Reshaping a minibinder against maltose O-acetyltransferase

The surface this binder covers lies at the N-terminus of bacterial maltose O-acetyltransferase, where a short helix leads through a loop into a strand. The 91-residue minibinder meets it with its second and fourth helices.

Target sequence: MSNVLFRIRNKVKIKTGNEIELGSDTRVRQCHISIKGSGNKLVIKDGANLKGVQIELDGKGCTLVVGEKSVIGEGCYLSARENNTSLRIGKACMLSRNVKVMTSDGHDILSDGLRINYAKDIQIGDRVWLADSAVVLKGCNIGNGSIVGINSVVTKSVPENSIATGNPARTVKSGIIWDEKLTY

Starting binder: NEFERALQELNREQQEKGGGSPGGEALILPFLQDLDQTLDQYERTRDPALLEEAIEKATLIHEIMKENPSFGDAEETENAAFLLEQLKSQQ

Predicted complex (target, then binder):
């Protein structure tokens, strides 16, 4: 993909053999995008709005998807690494500022000479709100409509329509909905 | 060439107006689109002459962005330099 305007608005480093797919009406600017390795694909779907986001894909066959009309704020870090892992963000999500979502620990952890911390997929559902400085670690799924509170660290999956908070995050309320409209 | 002449004309016209606001304006959009078409043709054909042409166009775009902030802010200018570096690495 040659999309020159996208490459002027963002710092883009992409190795041959990798892809970026942009949907219609996307607003992506001031992002730093690094795609290394081979067979990796970044998909930013229709209407997604990213400002000041760092995106890294480094592996073989990794996929990172930002769903339709999702909004990702400044300082967020999204990473899909190692072999055949995916980081998927559903539709109409709100990732506030400085949110981190990472499929890999980045370094090997060994027990009895065997690696124990392989990368694992992350699935963030539709209409999820990740508040400022929330962290989602490898292998976690966040159910549709859920909220992860400020400064929380998700180490286990969060069920739908729930609020999870803390480090490690725990579900503190269920059966909720949230509204993207600002409170006055 | 015609690309270079048109770009220099645009740059002269902007300097006569006292420059614009820093960053954000897409005054050079037609030139970015022209470069985009050249690169698209290069990707389909792998003709080295098209890569050389793209590098020349990207160089000219980057130079006027450095000279006049009306064509892009500092970060956009750095991104243009980075794009140029990546194109040169394919030679």
């Amino acid at each position: 993909m040659s999309n020159v305007l996208f490459r002027i608005r963002n710092k883009v480093k992409i190795k041959t053999g990798n892809e970026i797919e942009l949907g219609s009406d996307t607003r992506v600017r001031q992002c730093h995008i690094s795609i290394k390795g081979s067979g990796n694909k970044l998909v930013i779907k229709d209407g997604a709005n990213l400002k000041g986001v760092q995106i890294e894909l480094d592996g073989k066959g990794c996929t990172l998807v930002v769903g339709e009309k999702s909004v990702i704020g400044e300082g967020c870090y999204l990473s899909a690494r190692e072999n055949n892992t995916s980081l998927r963000i559903g539709k109409a999500c709100m990732l506030s500022r400085n949110v981190k979502v990472m499929t890999s620990d980045g370094h090997d952890i060994l027990s009895d000479g065997l690696r124990i911390n392989y990368a694992k997929d992350i699935q963030i559902g539709d209409r999820v709100w990740l508040a400022d400085s929330a962290v989602v670690l490898k292998g976690c799924n966040i159910g549709n409509g859920s909220i992860v509170g400020i400064n929380s660290v998700v180490t286990k999956s969060v069920p739908e329509n729930s609020i999870a908070t803390g480090n490690p995050a725990r579900t503190v309320k269920s059966g909720i909905i949230w509204d993207e409209k600002l409170t006055y | 060439n015609e690309f270079e002449r048109a770009l220099q004309e645009l740059n002269r016209e902007q300097q006569e107006k006292g420059g614009g606001s820093p960053g954000g304006e897409a005054l050079i959009l037609p030139f970015l689109q022209d470069l985009d078409q050249t690169l698209d043709q290069y990707e389909r054909t792998r003709d080295p002459a098209l890569l050389e042409e793209a590098i020349e166009k990207a160089t000219l775009i980057h130079e006027i962005m450095k000279e006049n902030p009306s064509f892009g802010d500092a970060e956009e200018t750095e991104n243009a330099a980075f794009l140029l570096e990546q194109l040169k690495s394919q030679q």

Every structure here is computed, and every outcome reflects a model's assessment of the interface rather than a measurement. Each step makes substitutions in the binder and is compared with the baseline, the best design so far.

In helix 2, binder L32 rests against target V4, while binder D36 hydrogen-bonds to target S2 and the backbone of N3 and V4. Binder E63 has no steady partner. What do L32I, D36N and E63Q do together?

Prediction: The variant is expected to be a stronger binder and becomes the baseline. I32 reaches target V4, L5 and I8, and binder L29 now meets target L5. N36 keeps the backbone bonds but gives up the bond to S2, and Q63 stays clear. Fuller coverage of the target's hydrophobic helix face may explain the gain, though no substitution is tested alone.

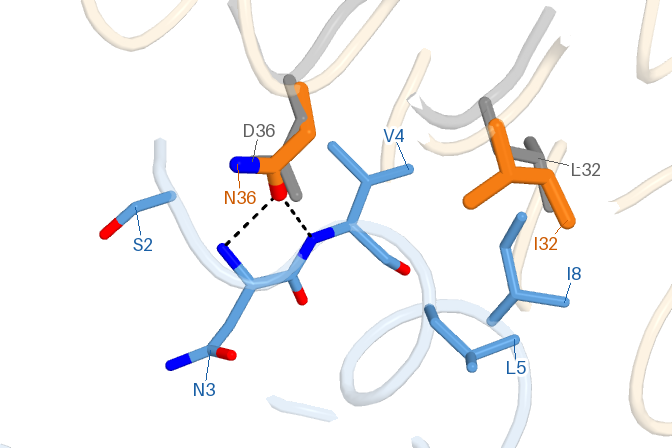
Binder D36N and L32I near target S2, N3, V4, L5 and I8, with old side chains gray, new ones orange and target residues blue. Here and below, any dashes link polar atoms that lie close in one sampled model; only those that persist from model to model count as bonds in the text.

Binder L39 lies against target M1, and Q86, in helix 4, hydrogen-bonds to target R7. How do L39N and Q86H fare?

Prediction: The pair ranks worse. N39 has no steady contact, H86 only grazes R7, and binder E43 and F82 lose touch with target M1 and K13, respectively. Both ends of the site appear to loosen.

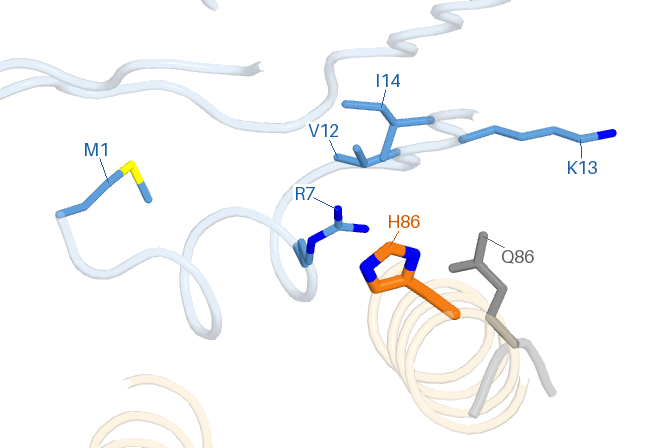
Binder Q86H near target M1, R7, V12, K13 and I14.

Binder L29 touches target L5, D40 brushes target S2, and L87 touches target M1. What follows from L29E, D40E and L87R?

Prediction: Predicted affinity decreases sharply, and the binder cannot be placed reliably. Putting charges where two leucines met hydrophobic side chains is a plausible cause.

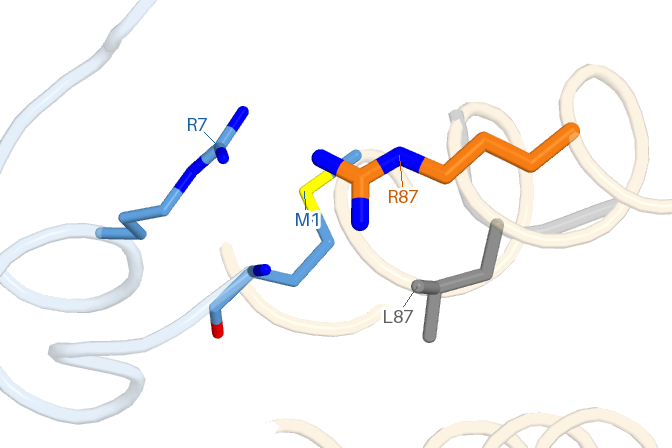
Binder L87R, overlaid on the baseline pose, near target M1 and R7.

Binder I32 spans target V4, L5 and I8, and L83 lies along target R7. What about I32L with L83A?

Prediction: This is predicted to weaken binding. L32 reaches only I8, and A83 merely skims target M1. Binder L29 also leaves target L5, and binder N79 loses its bond to the target's N10 backbone. Isoleucine's shape may fit better, but the shortened side chain at 83 could equally be responsible.

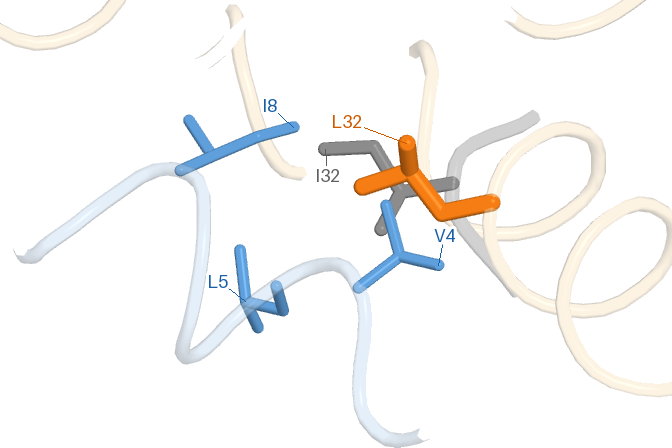
Binder I32L near target V4, L5 and I8.

Again, binder L39 touches target M1 and L83 touches target R7, while loop residue D73 has no steady partner. Where do L39N, D73L and L83Y lead?

Prediction: The design ranks worse, and its pose shifts. Y83 touches target V4 and R7, N39 grazes target N3 and V4, and L73 makes no lasting contact. Binder F3 finds target W129 and W178, and binder L7 finds target M94, but contacts with target M1 and L5 are lost. The new contacts seem not to compensate.

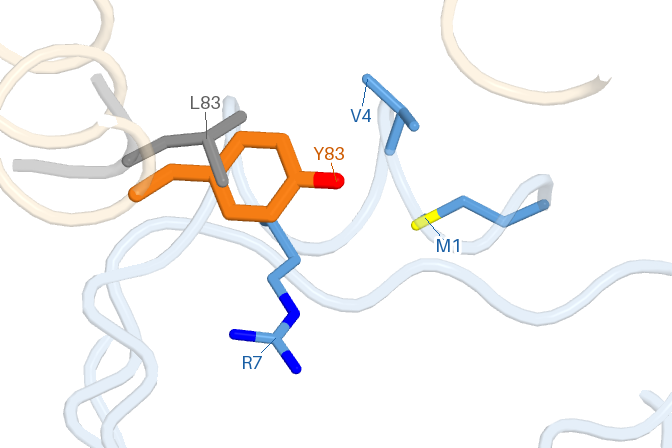
Binder L83Y near target M1, V4 and R7.

Binder L35 sits against target V4, a helical turn from L39 and its partner, target M1. What happens with L35Q and L39Y?

Prediction: A much weaker binder is expected. Q35 still touches V4, and Y39 keeps M1 and bonds to its backbone, although contacts with target N10 and K13 fade. The contacts hardly explain so large a drop; a polar amide against valine may be costly.

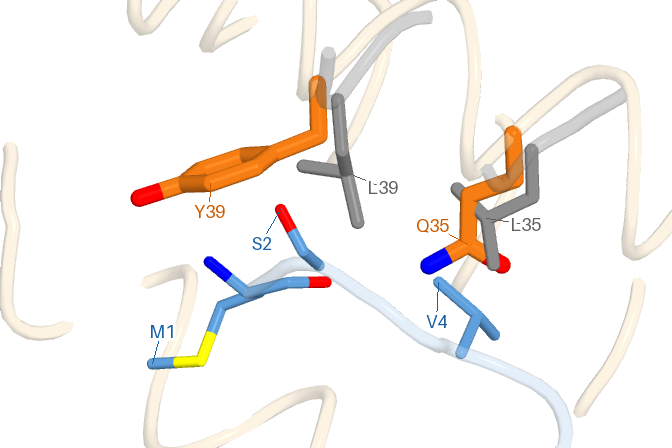
Binder L39Y and L35Q near target M1, S2 and V4.

Binder L27 makes no steady target contact, and E75 leans on target Q30. Do L27A and E75S matter?

Prediction: Predicted affinity decreases as the pose moves. A27 stays clear, and S75 scarcely reaches Q30. New contacts, including a salt bridge from binder E25 to target R9, do not make up the difference. Serine may be too short, or L27 may support the binder's fold.

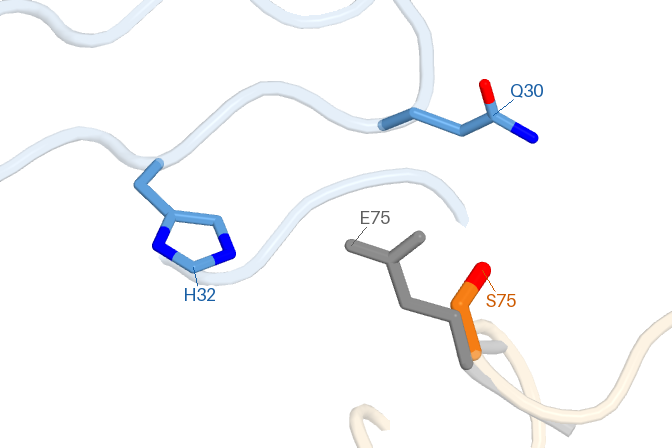
Binder E75S near target Q30 and H32.

Take binder L35, against target V4, and Q86, bonded to target R7. What is the effect of L35V and Q86M?

Prediction: Binding is predicted to weaken greatly, with no dependable pose. Valine is shorter and less favorable in a helix, and methionine cannot reproduce glutamine's hydrogen bond; either could matter.

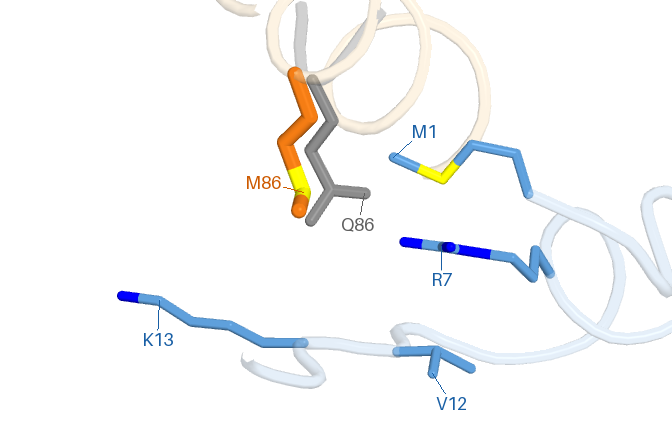
Binder Q86M, overlaid on the baseline pose, near target M1, R7, V12 and K13.

Binder N79 hydrogen-bonds to the backbone of target I8 and N10, and F82 lies across target K11 and K13. What should we expect from N79D and F82H?

Prediction: The variant ranks far worse, and its placement is uncertain. A negative charge might seem attractive near lysines, but aspartate lacks asparagine's ability to donate hydrogen bonds to backbone carbonyls. That is a likely problem, though histidine may contribute.

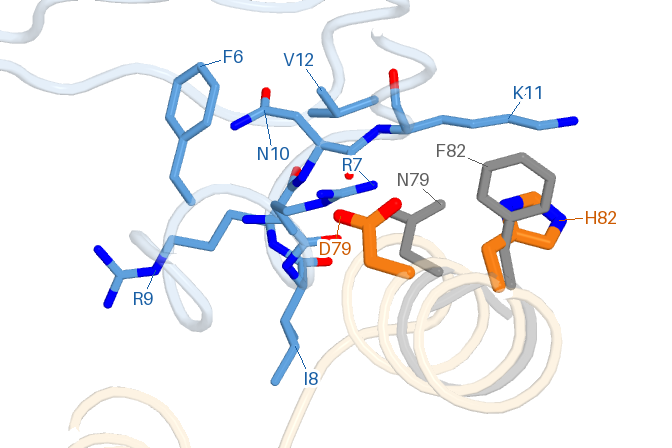
Binder N79D and F82H, overlaid on the baseline pose, near target F6 through V12.

Binder I32 covers target V4, L5 and I8, L39 meets target M1, and E76 meets target I8. How does the combination I32V, L39M and E76L do?

Prediction: Predicted affinity decreases steeply, leaving no trustworthy arrangement to inspect. All the new side chains are hydrophobic, which suggests that greasiness alone is insufficient and that shape matters.

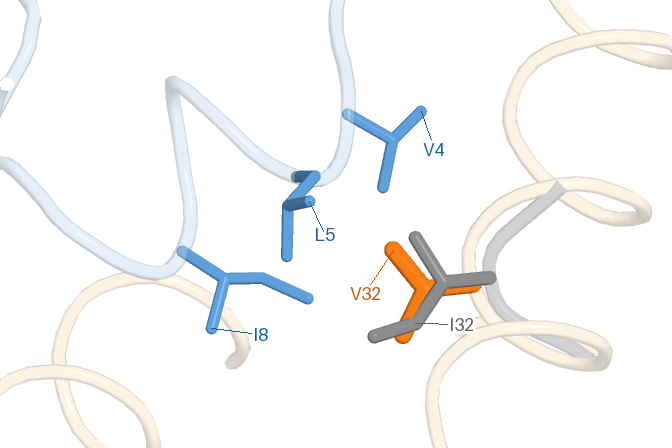
Binder I32V, overlaid on the baseline pose, near target V4, L5 and I8.

Binder D73 has no steady partner, E75 touches target Q30, and L87 touches target M1. What comes of D73E, E75M and L87R?

Prediction: This is expected to be a far weaker binder, with no settled position. Both variants carrying L87R behave this way, perhaps because arginine is repelled by nearby target R7, but other substitutions accompany it each time.

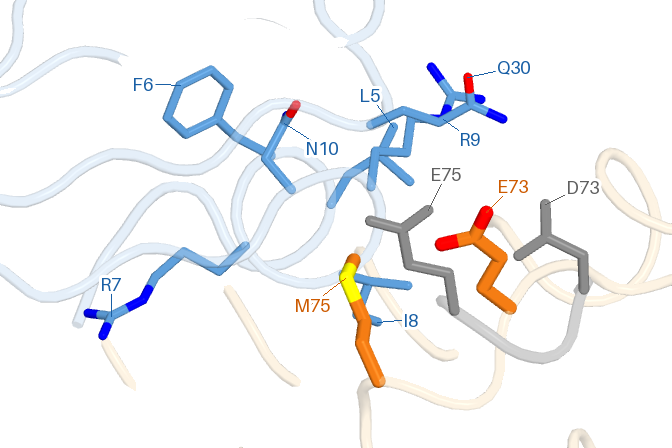
Binder E75M and D73E, overlaid on the baseline pose, near target L5 through N10 and Q30.

Binder L35 contacts target V4, N79 bonds to the target backbone, and Q86 bonds to target R7. What do L35P, N79A and Q86E bring?

Prediction: The design ranks far worse and yields no credible pose. Proline probably disrupts helix 2, and alanine cannot make the side-chain bonds of N79. Any attraction between E86 and R7 is impossible to judge here.

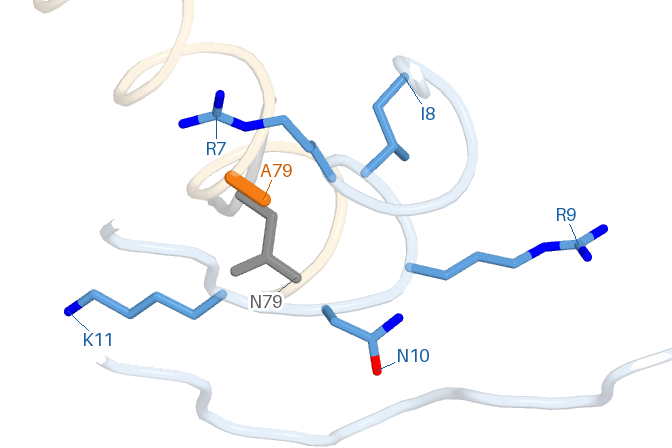
Binder N79A, overlaid on the baseline pose, near target R7 through K11.

Binder N36 bonds to the backbone of target N3 and V4, and E43 to that of target M1 and S2. Binder T59 has no steady partner. What about N36D, E43R and T59A?

Prediction: These are predicted to weaken binding. D36 regains target S2 but loses the N3 backbone bond, R43 only brushes N3, and A59 stays clear. Arginine cannot accept hydrogen bonds as glutamate does, which may loosen the hold on the target's N-terminus.

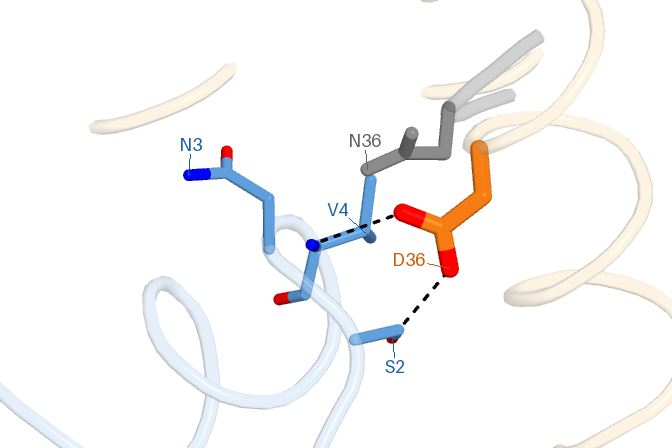
Binder N36D near target S2, N3 and V4.

Binder P22, in a loop, has no steady target contact, while F82 lies across target K11 and K13. How do P22E and F82L compare?

Prediction: Predicted affinity increases, and this design becomes the baseline. L82 keeps only K13, and E22 stays clear. At the other end of the site, binder L39 and D40 engage target S2, the latter through hydrogen bonds, while binder E43 stops resting on target M1. A smaller side chain or an altered loop may let the binder settle differently, but the two cannot be separated.

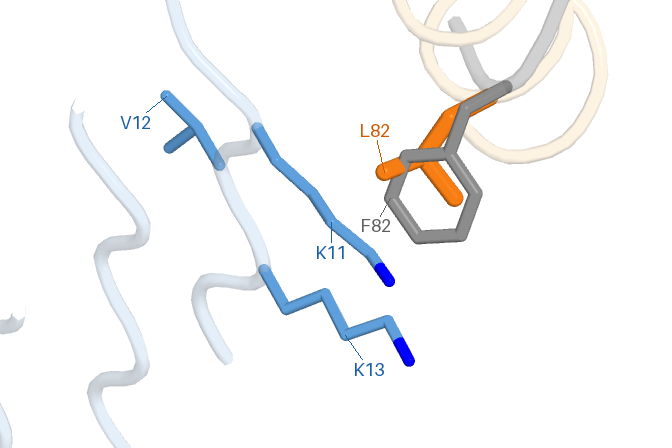
Binder F82L near target K11, V12 and K13.

Neither binder N1 nor E16 touches the target steadily. What do N1S and E16A do?

Prediction: The variant ranks about the same, so the baseline stays. Both new residues remain out of contact, consistent with the lack of change.

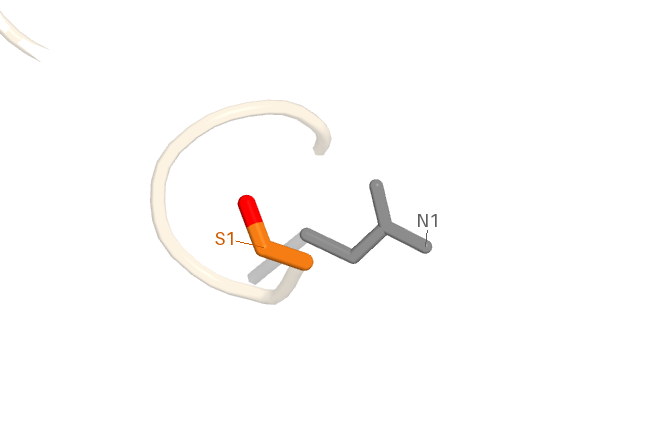
Binder N1S, with no target residue close enough to draw.

The best design overall carries L32I, D36N, E63Q, P22E and F82L. It ranks better than the start, and its interface is predicted with confidence.

Final binder: NEFERALQELNREQQEKGGGSEGGEALILPFIQDLNQTLDQYERTRDPALLEEAIEKATLIHQIMKENPSFGDAEETENAALLLEQLKSQQ

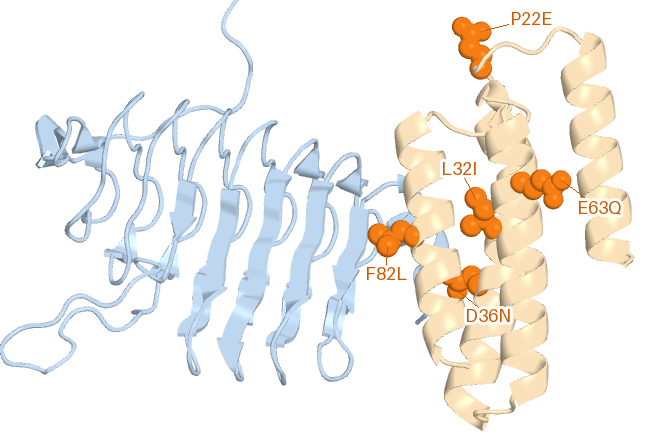
The final complex, with the target pale blue, the binder pale orange and side chains that differ from the start as orange spheres.

What, then, does this target want? The predictions favor a fitted hydrophobic patch, binder L29, I32 and L35, over target V4, L5 and I8. They favor hydrogen-bonding side chains around it: amides at binder 36 and 79 for the target backbone, acids at 40 and 43 for target S2, glutamate at 75 for target H32, and glutamine at 86 for target R7 and the V12 backbone. Binder leucines 39, 82 and 83 supply contact with target S2, K13 and R7, respectively.

The predictions argue against charges at binder 29 or 87, proline in helix 2, and replacing L35, L39, N79 or Q86. Since substitutions always come in groups, each of these warnings is an inference.